# Side-chain substitutions in a minibinder against Smu12A

The target is the protein Smu12A, and the sequence used here may represent a single domain of it.

Target sequence: MRQHHHRRDASEAAEWFAGRLPEGWFTGDPTVTVDREEITVIGTLPDVEGESEARASGRAAKFREETRGERMRIADEAQDRFGRKVSWGVQVRSGDKTERIMFTHIAVPVMTRLKQPERQVLDTLVDAGVARSRSDALAWSVRLVGQHADEWLAKLRDAMQAVDDLRAEGPGV

The binding site is mostly helical and presents aliphatic and aromatic side chains interspersed with polar and charged ones. Against it lies a 66-residue minibinder that makes contact through two helices.

Starting binder sequence: SKLERIYEGYITYKILMELIYDKAMKQLKENGTEENLQKFKKNHSKMYKQTVKEYEEEIAEEEAKQ

Modelled complex:
Amino acid sequence: MRQHHHRRDASEAAEWFAGRLPEGWFTGDPTVTVDREEITVIGTLPDVEGESEARASGRAAKFREETRGERMRIADEAQDRFGRKVSWGVQVRSGDKTERIMFTHIAVPVMTRLKQPERQVLDTLVDAGVARSRSDALAWSVRLVGQHADEWLAKLRDAMQAVDDLRAEGPGV
Amino acid sequence: SKLERIYEGYITYKILMELIYDKAMKQLKENGTEENLQKFKKNHSKMYKQTVKEYEEEIAEEEAKQ
């Protein structure tokens, strides 16, 4: 019997997908990322010279719909082989720009407990329509922290440098 | 040191809460009502002040040991 933490080995997932995906879907090998919860497969759709962003977006939507059945079959095979769900996406090039479009997003539940002041802030965001639920308000706050990481990390670095400078000015030194 | 860790948490909290406040206020001014804007200001201020006070008390207590 295997231990509770044993997972199916997914070290070969990138090679398996490269061999399994239907020819003609993507140019080159897909980008395959494996983590605890999922395998993410992102393929580059064939280039179309001079394509507008709107047309590229429509082409990605068409690909998504037309491949749904086969993507479901491939995802089932990957889950049997590697023990993970599959999230799909594409990259679409328009000129020098590349847009990544994810078809699915796996959300993992995270449990926490909030005190009244924290709950009141989240509820105000929900009441105001900024967020659709307490969970959405919390996720929104986390996204802000990530989106602006360079900004707030720089502020923190500067503030901690000021603290270090004050300590360096200690008595006799 | 313990004082340094407490101070780092204090500064980080202030920076992050000010960031979140600014972004929420922008959305509330664009898409919210005056009532909801004032509720958010009040509730965020209450939470922020309580937590900042707790940090300041912890810092003062640790400094008194120095």
């Amino acid at each position: 019997m295997r231990q509770h933490h044993h997972r199916r080995d997914a070290s070969e997932a990138a090679e398996w997908f490269a061999g399994r995906l239907p020819e003609g879907w993507f140019t080159g090998d897909p980008t395959v990322t494996v983590d605890r919860e999922e395998i993410t497969v992102i393929g580059t759709l064939p280039d179309v010279e001079g394509e507008s962003e709107a047309r590229a977006s429509g082409r990605a939507a068409k690909f998504r719909e037309e491949t749904r059945g086969e993507r479901m079959r491939i995802a089932d095979e990957a889950q049997d082989r590697f023990g993970r769900k599959v999230s799909w996406g594409v990259q679409v090039r328009s000129g020098d720009k590349t847009e990544r479009i994810m078809f699915t997003h796996i959300a993992v539940p995270v449990m926490t407990r909030l005190k009244q002041p924290e709950r009141q802030v989240l509820d105000t965001l929900v009441d105001a329509g900024v967020a659709r639920s307490r969970s959405d308000a919390l996720a929104w706050s986390v996204r802000l922290v990530g989106q602006h990481a360079d900004e707030w990390l720089a502020k923190l670095r500067d503030a901690m440098q000021a603290v270090d400078d004050l300590r360096a000015e200690g008595p006799g030194v | 040191s313990k004082l340094e860790r407490i101070y780092e948490g204090y500064i980080t909290y202030k920076i992050l809460m000010e960031l979140i406040y600014d972004k929420a206020m922008k959305q509330l001014k664009e898409n919210g009502t005056e009532e909801n804007l004032q509720k958010f200001k009040k509730n965020h201020s209450k939470m922020y002040k309580q937590t900042v006070k707790e940090y300041e008390e912890e810092i003062a207590e640790e400094e008194a040991k120095q």

In the starting model, helix 1 of the binder runs from target Arg167 and Asp164, past Met160, Leu156 and Trp152, to Trp140 and the loop residue Val130. Helix 2 covers the target surface around Val121, Thr124 and Ala128.

All structures and changes in binding described here are computed predictions, not laboratory measurements. Each variant carries one substitution in the binder and is compared with the parent, meaning the best design up to that point.

## Asn43→Val

Replacing Asn43 with valine on binder helix 2 makes predicted binding far weaker. In the parent, the asparagine rests against target Gln120 and Val121 and forms a hydrogen bond with Thr124. The variant cannot be placed reliably on the target, so its contacts are unknown. Valine has no side-chain hydrogen-bonding group, and its β-branched shape is a poor fit for helices; either feature could contribute.

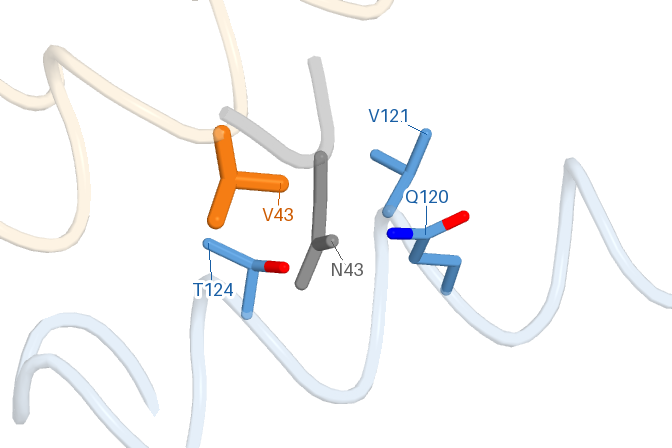
Binder Asn43→Val, with the old side chain in gray, the new one in orange, and target Gln120, Val121 and Thr124 in blue. Throughout, dashed lines are the polar contacts of just the one model drawn; only those that persist from model to model count as bonds in the text.

## Phe40→Thr

The Phe40→Thr variant ranks far worse than the parent. Phe40, also on binder helix 2, spreads its ring over target Val121, Thr124 and Leu125. With threonine there, the binding mode becomes uncertain. A small, partly polar side chain probably cannot cover this largely nonpolar patch, and the starting design remains the parent.

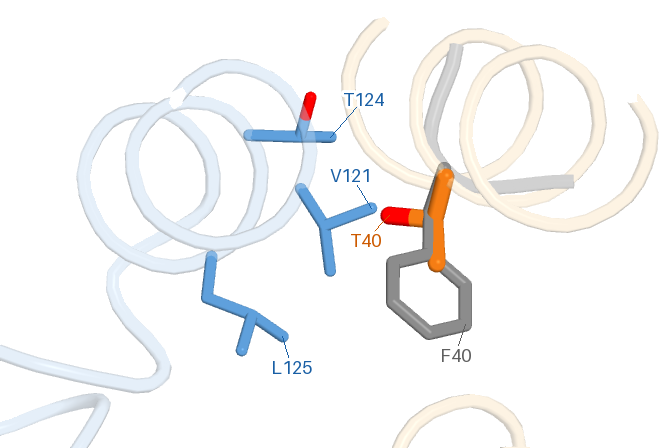
Binder Phe40→Thr, with the variant superimposed on the parent's pose beside target Val121, Thr124 and Leu125.

## Glu4→Arg

Glu4→Arg, near the start of binder helix 1, is predicted to be beneficial. The glutamate forms a salt bridge with target Arg167 but also sits near the negative charge of Asp164. Arginine changes partners, pairing with target Asp164 and leaning against Met160. Exchanging one salt bridge for another while removing a repulsion between acids plausibly explains the gain in this background. This variant becomes the parent.

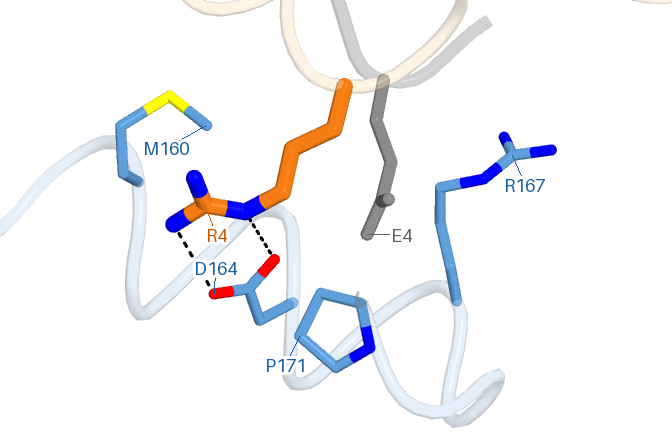
Binder Glu4→Arg with target Met160, Asp164, Arg167 and Pro171.

## Glu8→Leu

With Glu8→Leu, predicted binding is essentially unchanged. One turn along helix 1 from Arg4, the parent's glutamate touches target Leu156 and Met160, and leucine meets the same pair. A hydrophobic side chain looks like a natural match for these neighbors, but the methylene groups of glutamate may already supply the useful contact. Glu8 stays.

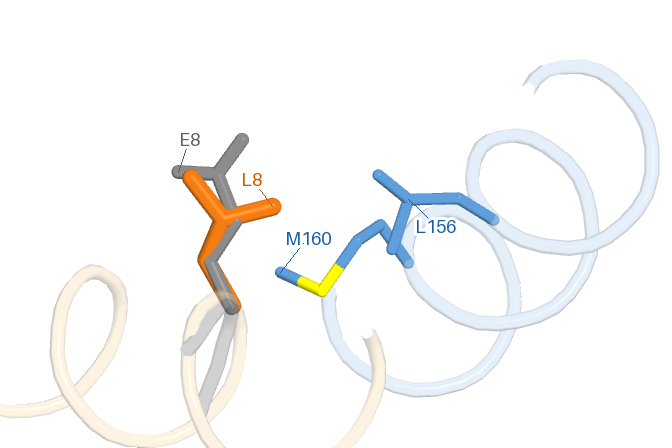
Binder Glu8→Leu beside target Leu156 and Met160.

## Glu8→Tyr

Glu8→Tyr is predicted to be neutral. The aromatic ring lies against target Leu156 and Met160, just as glutamate does, and reaches no new partner. Three quite different side chains thus rank alike, which suggests that a position can touch the target without being selective. The parent is retained.

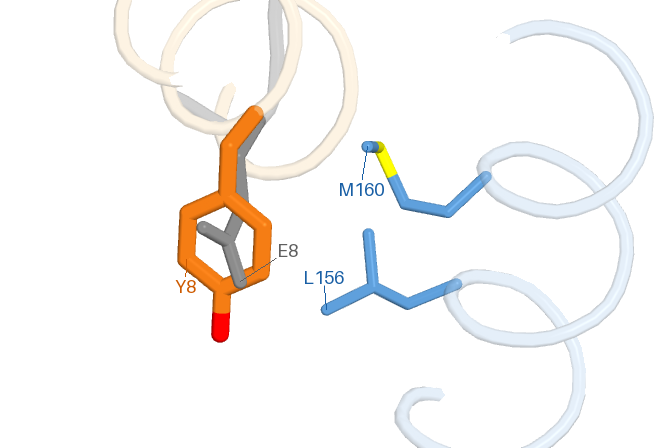
Binder Glu8→Tyr beside target Leu156 and Met160.

## Lys23→Glu

The charge reversal Lys23→Glu strengthens predicted binding. At this position in binder helix 1, both side chains contact target Trp140 and Leu144, and no new salt bridge appears. The contacts therefore do not explain the improvement, although longer-range electrostatics could play a part. Glu23 is carried forward with Arg4.

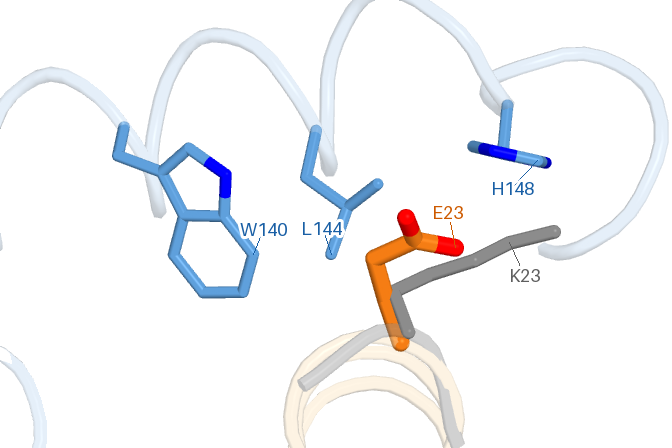
Binder Lys23→Glu near target Trp140, Leu144 and His148.

## Ile11→Tyr

Ile11→Tyr ranks better than the parent. Isoleucine projects from helix 1 toward target Leu156 and Ala159, whereas the longer tyrosine covers Ala159 and Val163.

The interface also adjusts farther away. Binder Met17 gains contact with target Val121, while binder Ile20 meets target Trp140 and binder Gln27 forms a hydrogen bond to that same tryptophan. In exchange, binder Leu16, Gln27 and Phe40 lose contact with target Val145, Val130 and Leu125, respectively. The benefit may come from the ring's broad packing surface, from the altered seating of the binder, or from both. The new parent carries Arg4, Tyr11 and Glu23.

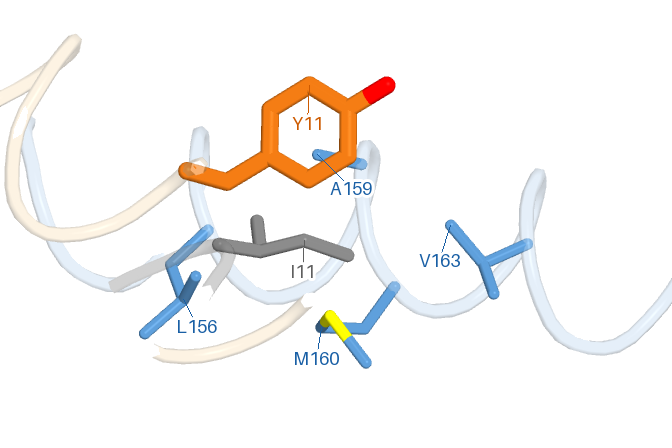
Binder Ile11→Tyr with target Leu156, Ala159, Met160 and Val163.

## Leu19→Val

Predicted binding is weaker with Leu19→Val. Leucine, on binder helix 1, spans target Leu144 and His148, but the shorter valine reaches only His148. The distant contact changes that accompanied Tyr11 are also reversed. Hydrophobicity alone appears insufficient here, and leucine's reach and helical preference probably matter too. Leu19 is kept.

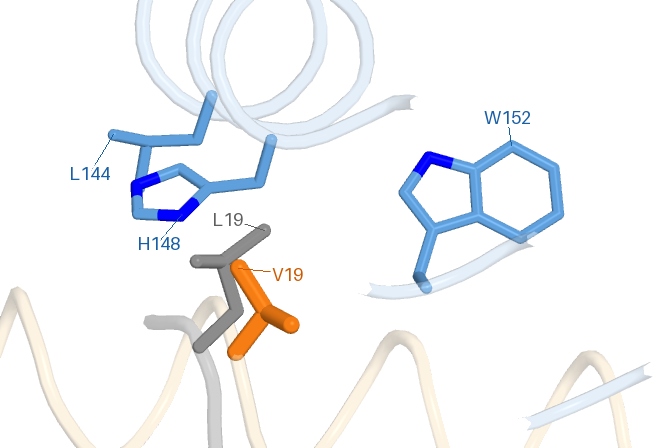
Binder Leu19→Val facing target Leu144, His148 and Trp152.

## Leu19→Pro

Leu19→Pro is predicted to be severely damaging. Proline loses leucine's contact with target Leu144 and only grazes His148, while binder Ile20 shifts from target Trp140 to Leu144. Proline also lacks the backbone amide hydrogen needed within a helix. Distortion of helix 1, added to the lost packing, would account for a larger penalty than valine incurs.

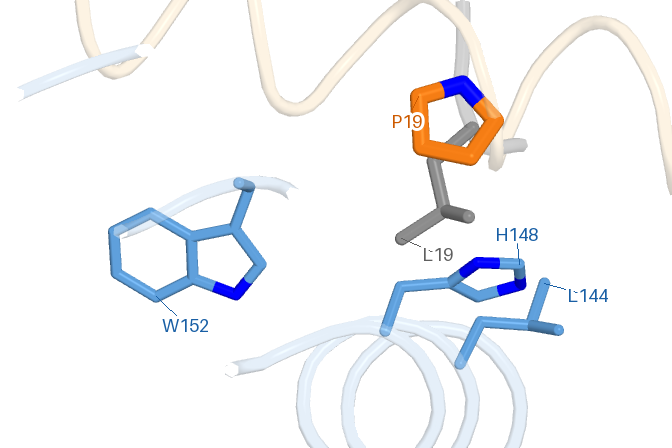
Binder Leu19→Pro facing target Leu144, His148 and Trp152.

## Leu16→Gln

The variant carrying Leu16→Gln ranks worse. The parent's leucine, on helix 1, sits against target Trp152; glutamine keeps that contact and adds Val145. Among other shifts, binder Asn43 gains a hydrogen bond to target Thr124, and binder Gln27 separates from target Trp140. A likely cost is that the polar amide at position 16 gives up water in nonpolar surroundings without receiving a hydrogen bond from the target. The parent stands.

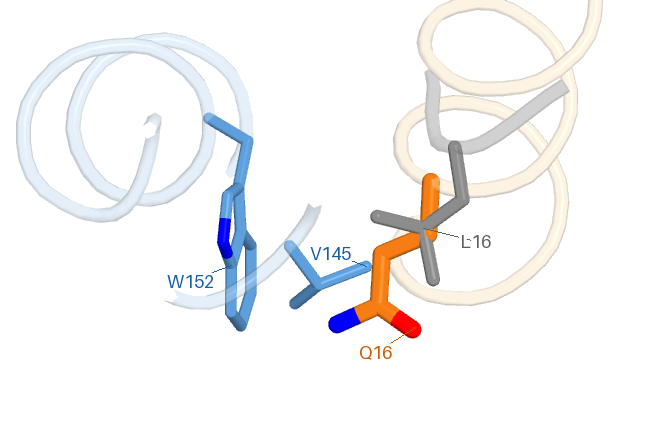
Binder Leu16→Gln with target Val145 and Trp152.

## Leu37→Ile

Leu37→Ile is predicted to be tolerated, ranking about level with the parent. Neither side chain makes a persistent contact with the target from this position on binder helix 2. A conservative exchange outside the interface would be expected to matter little, and it is not carried forward.

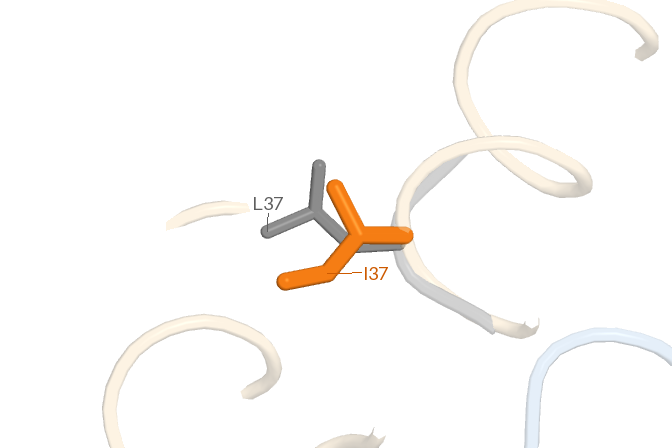
Binder Leu37→Ile, with no target residue near enough to be shown.

## Leu28→Glu

Leu28→Glu leaves predicted binding far weaker. Leucine, late in binder helix 1, contacts Val130 in the target loop, whereas glutamate lies against Ala128. On binder helix 2, Asn36 and Lys39 lose their hydrogen bonds to the target backbone at Ala128 and Asp127, and binder Met17 parts from target Val121. Introducing a charge at this hydrophobic contact seems to unsettle the neighboring helix as well, so Leu28 remains.

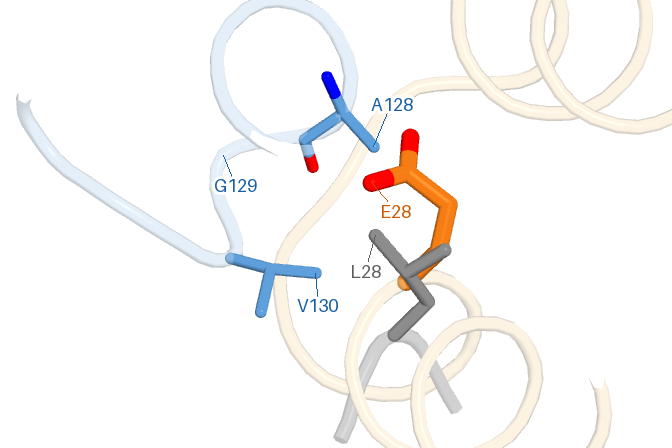
Binder Leu28→Glu beside target Ala128, Gly129 and Val130.

## Leu19→Ser

The substitution Leu19→Ser is predicted to be deleterious. Serine gives up leucine's contacts with target Leu144 and His148 and instead touches Trp152, forming a hydrogen bond with it. That bond apparently does not repay the lost nonpolar packing. Serine, valine and proline all fail to reach target Leu144, which supports the inference that this position needs a side chain of leucine's length.

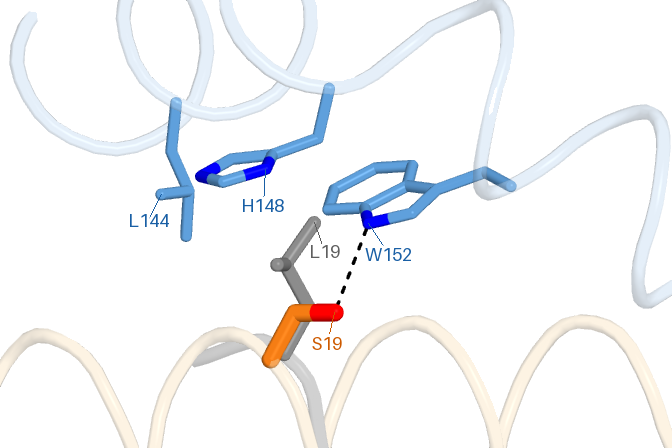
Binder Leu19→Ser facing target Leu144, His148 and Trp152.

## Arg4→Glu

Arg4→Glu, which restores the starting residue, ranks about the same as the parent. The salt bridge to target Asp164 and the contact with Met160 disappear, and two negative charges again lie close together. These contacts do not account for a neutral result, given that the opposite substitution ranked better earlier. Perhaps position 4 matters less once the binder has Tyr11 and Glu23. The parent keeps Arg4.

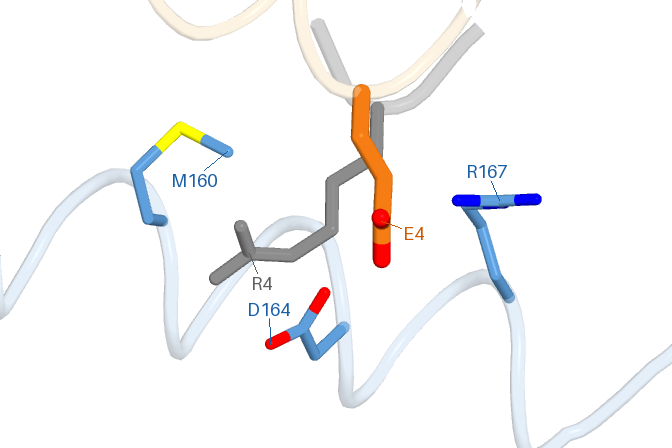
Binder Arg4→Glu with target Met160, Asp164 and Arg167.

## Met17→Trp

Met17→Trp, on binder helix 1, weakens predicted binding. Both side chains touch target Val121, so the larger ring finds no additional partner. Elsewhere, binder Gln27 loses its hydrogen bond to target Trp140 and binder Met47 leaves target Thr124, although binder Ile20 and Phe40 gain contacts. The rigid indole may force an adjustment that flexible methionine avoids, and the substitution is dropped.

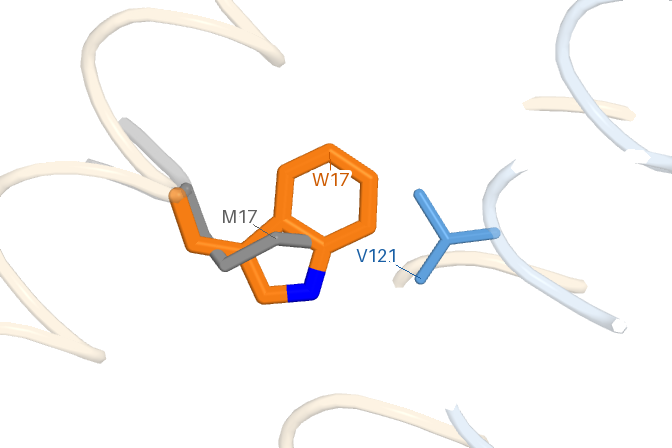
Binder Met17→Trp next to target Val121.

## Ala24→Val

With Ala24→Val, the design ranks worse. Alanine, on binder helix 1, fits against target Val130 and Trp140; valine keeps Trp140 but exchanges Val130 for Leu125. Binder Leu28 also loses target Val130, and the hydrogen bonds from binder Gln27 and Asn36 to the target disappear, despite some new packing elsewhere. The space appears tight enough that two extra methyl groups displace neighboring interactions. Ala24 is retained.

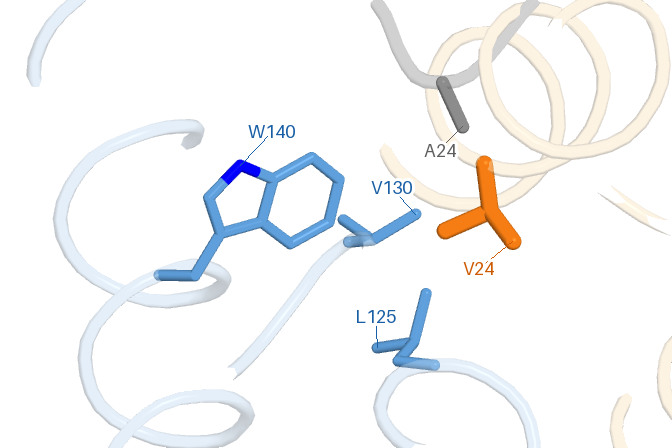
Binder Ala24→Val among target Leu125, Val130 and Trp140.

## Leu16→Tyr

Leu16→Tyr is predicted to be damaging. Tyrosine forms a hydrogen bond with target Ser141 and touches Val145, but it lacks leucine's contact with Trp152. Glutamine retains that contact and also ranks worse, so its loss cannot explain both results. Both replacements add a polar group, suggesting that a compact, wholly nonpolar side chain suits this position best.

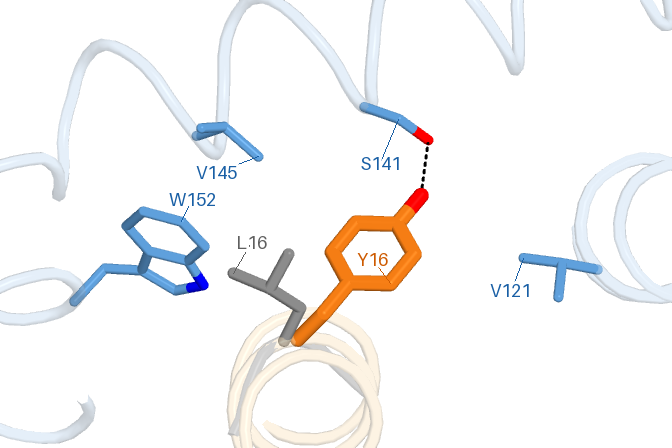
Binder Leu16→Tyr with target Val121, Ser141, Val145 and Trp152.

## The resulting design and what Smu12A favors

The best design combines Glu4→Arg, Ile11→Tyr and Lys23→Glu. It ranks far better than the starting design, and its interface is predicted with confidence.

Final binder sequence: SKLRRIYEGYYTYKILMELIYDEAMKQLKENGTEENLQKFKKNHSKMYKQTVKEYEEEIAEEEAKQ

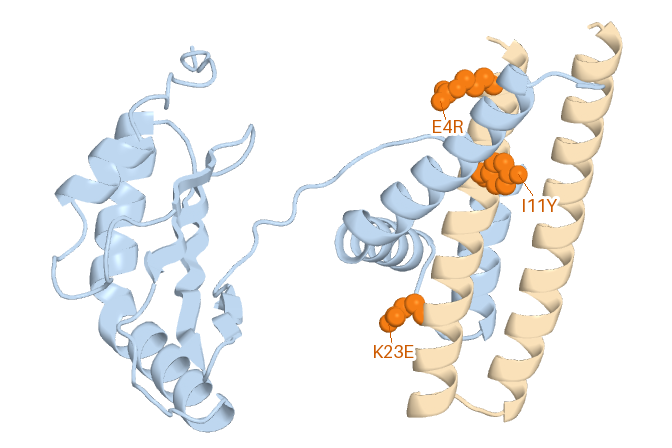
The whole final complex, with the target in pale blue, the binder in pale orange, and the substituted side chains Arg4, Tyr11 and Glu23 as orange spheres.

The predictions favor a binder whose first helix presents a hydrophobic face with closely matched side-chain sizes. They prefer tyrosine to isoleucine at position 11, over target Ala159 and Val163. They favor leucine at position 16 against target Trp152, at position 19 against target Leu144 and His148, and at position 28 against target Val130. Flexible methionine suits position 17, and small alanine suits position 24. Binder Ile15 also lies against target Trp152, Lys155 and Leu156, but no variant tests it.

On helix 2, the predictions favor aromatic Phe40 and polar Asn43 near target Thr124. Both are tested only in the starting design, and Asn43 is not among the final contacts. Among the binder's charged positions, glutamate is preferred to lysine at 23, while the advantage of Arg4 opposite target Asp164 depends on the background. Positions 8 and 37 accept the substitutions tried.

The predictions disfavor proline within helix 1, polar or charged replacements for the interface leucines, shorter side chains at positions 19 and 40, valine at 43, and extra bulk at 17 and 24. At positions 16 and 19, they favor keeping the existing nonpolar packing over trading it for a new hydrogen bond.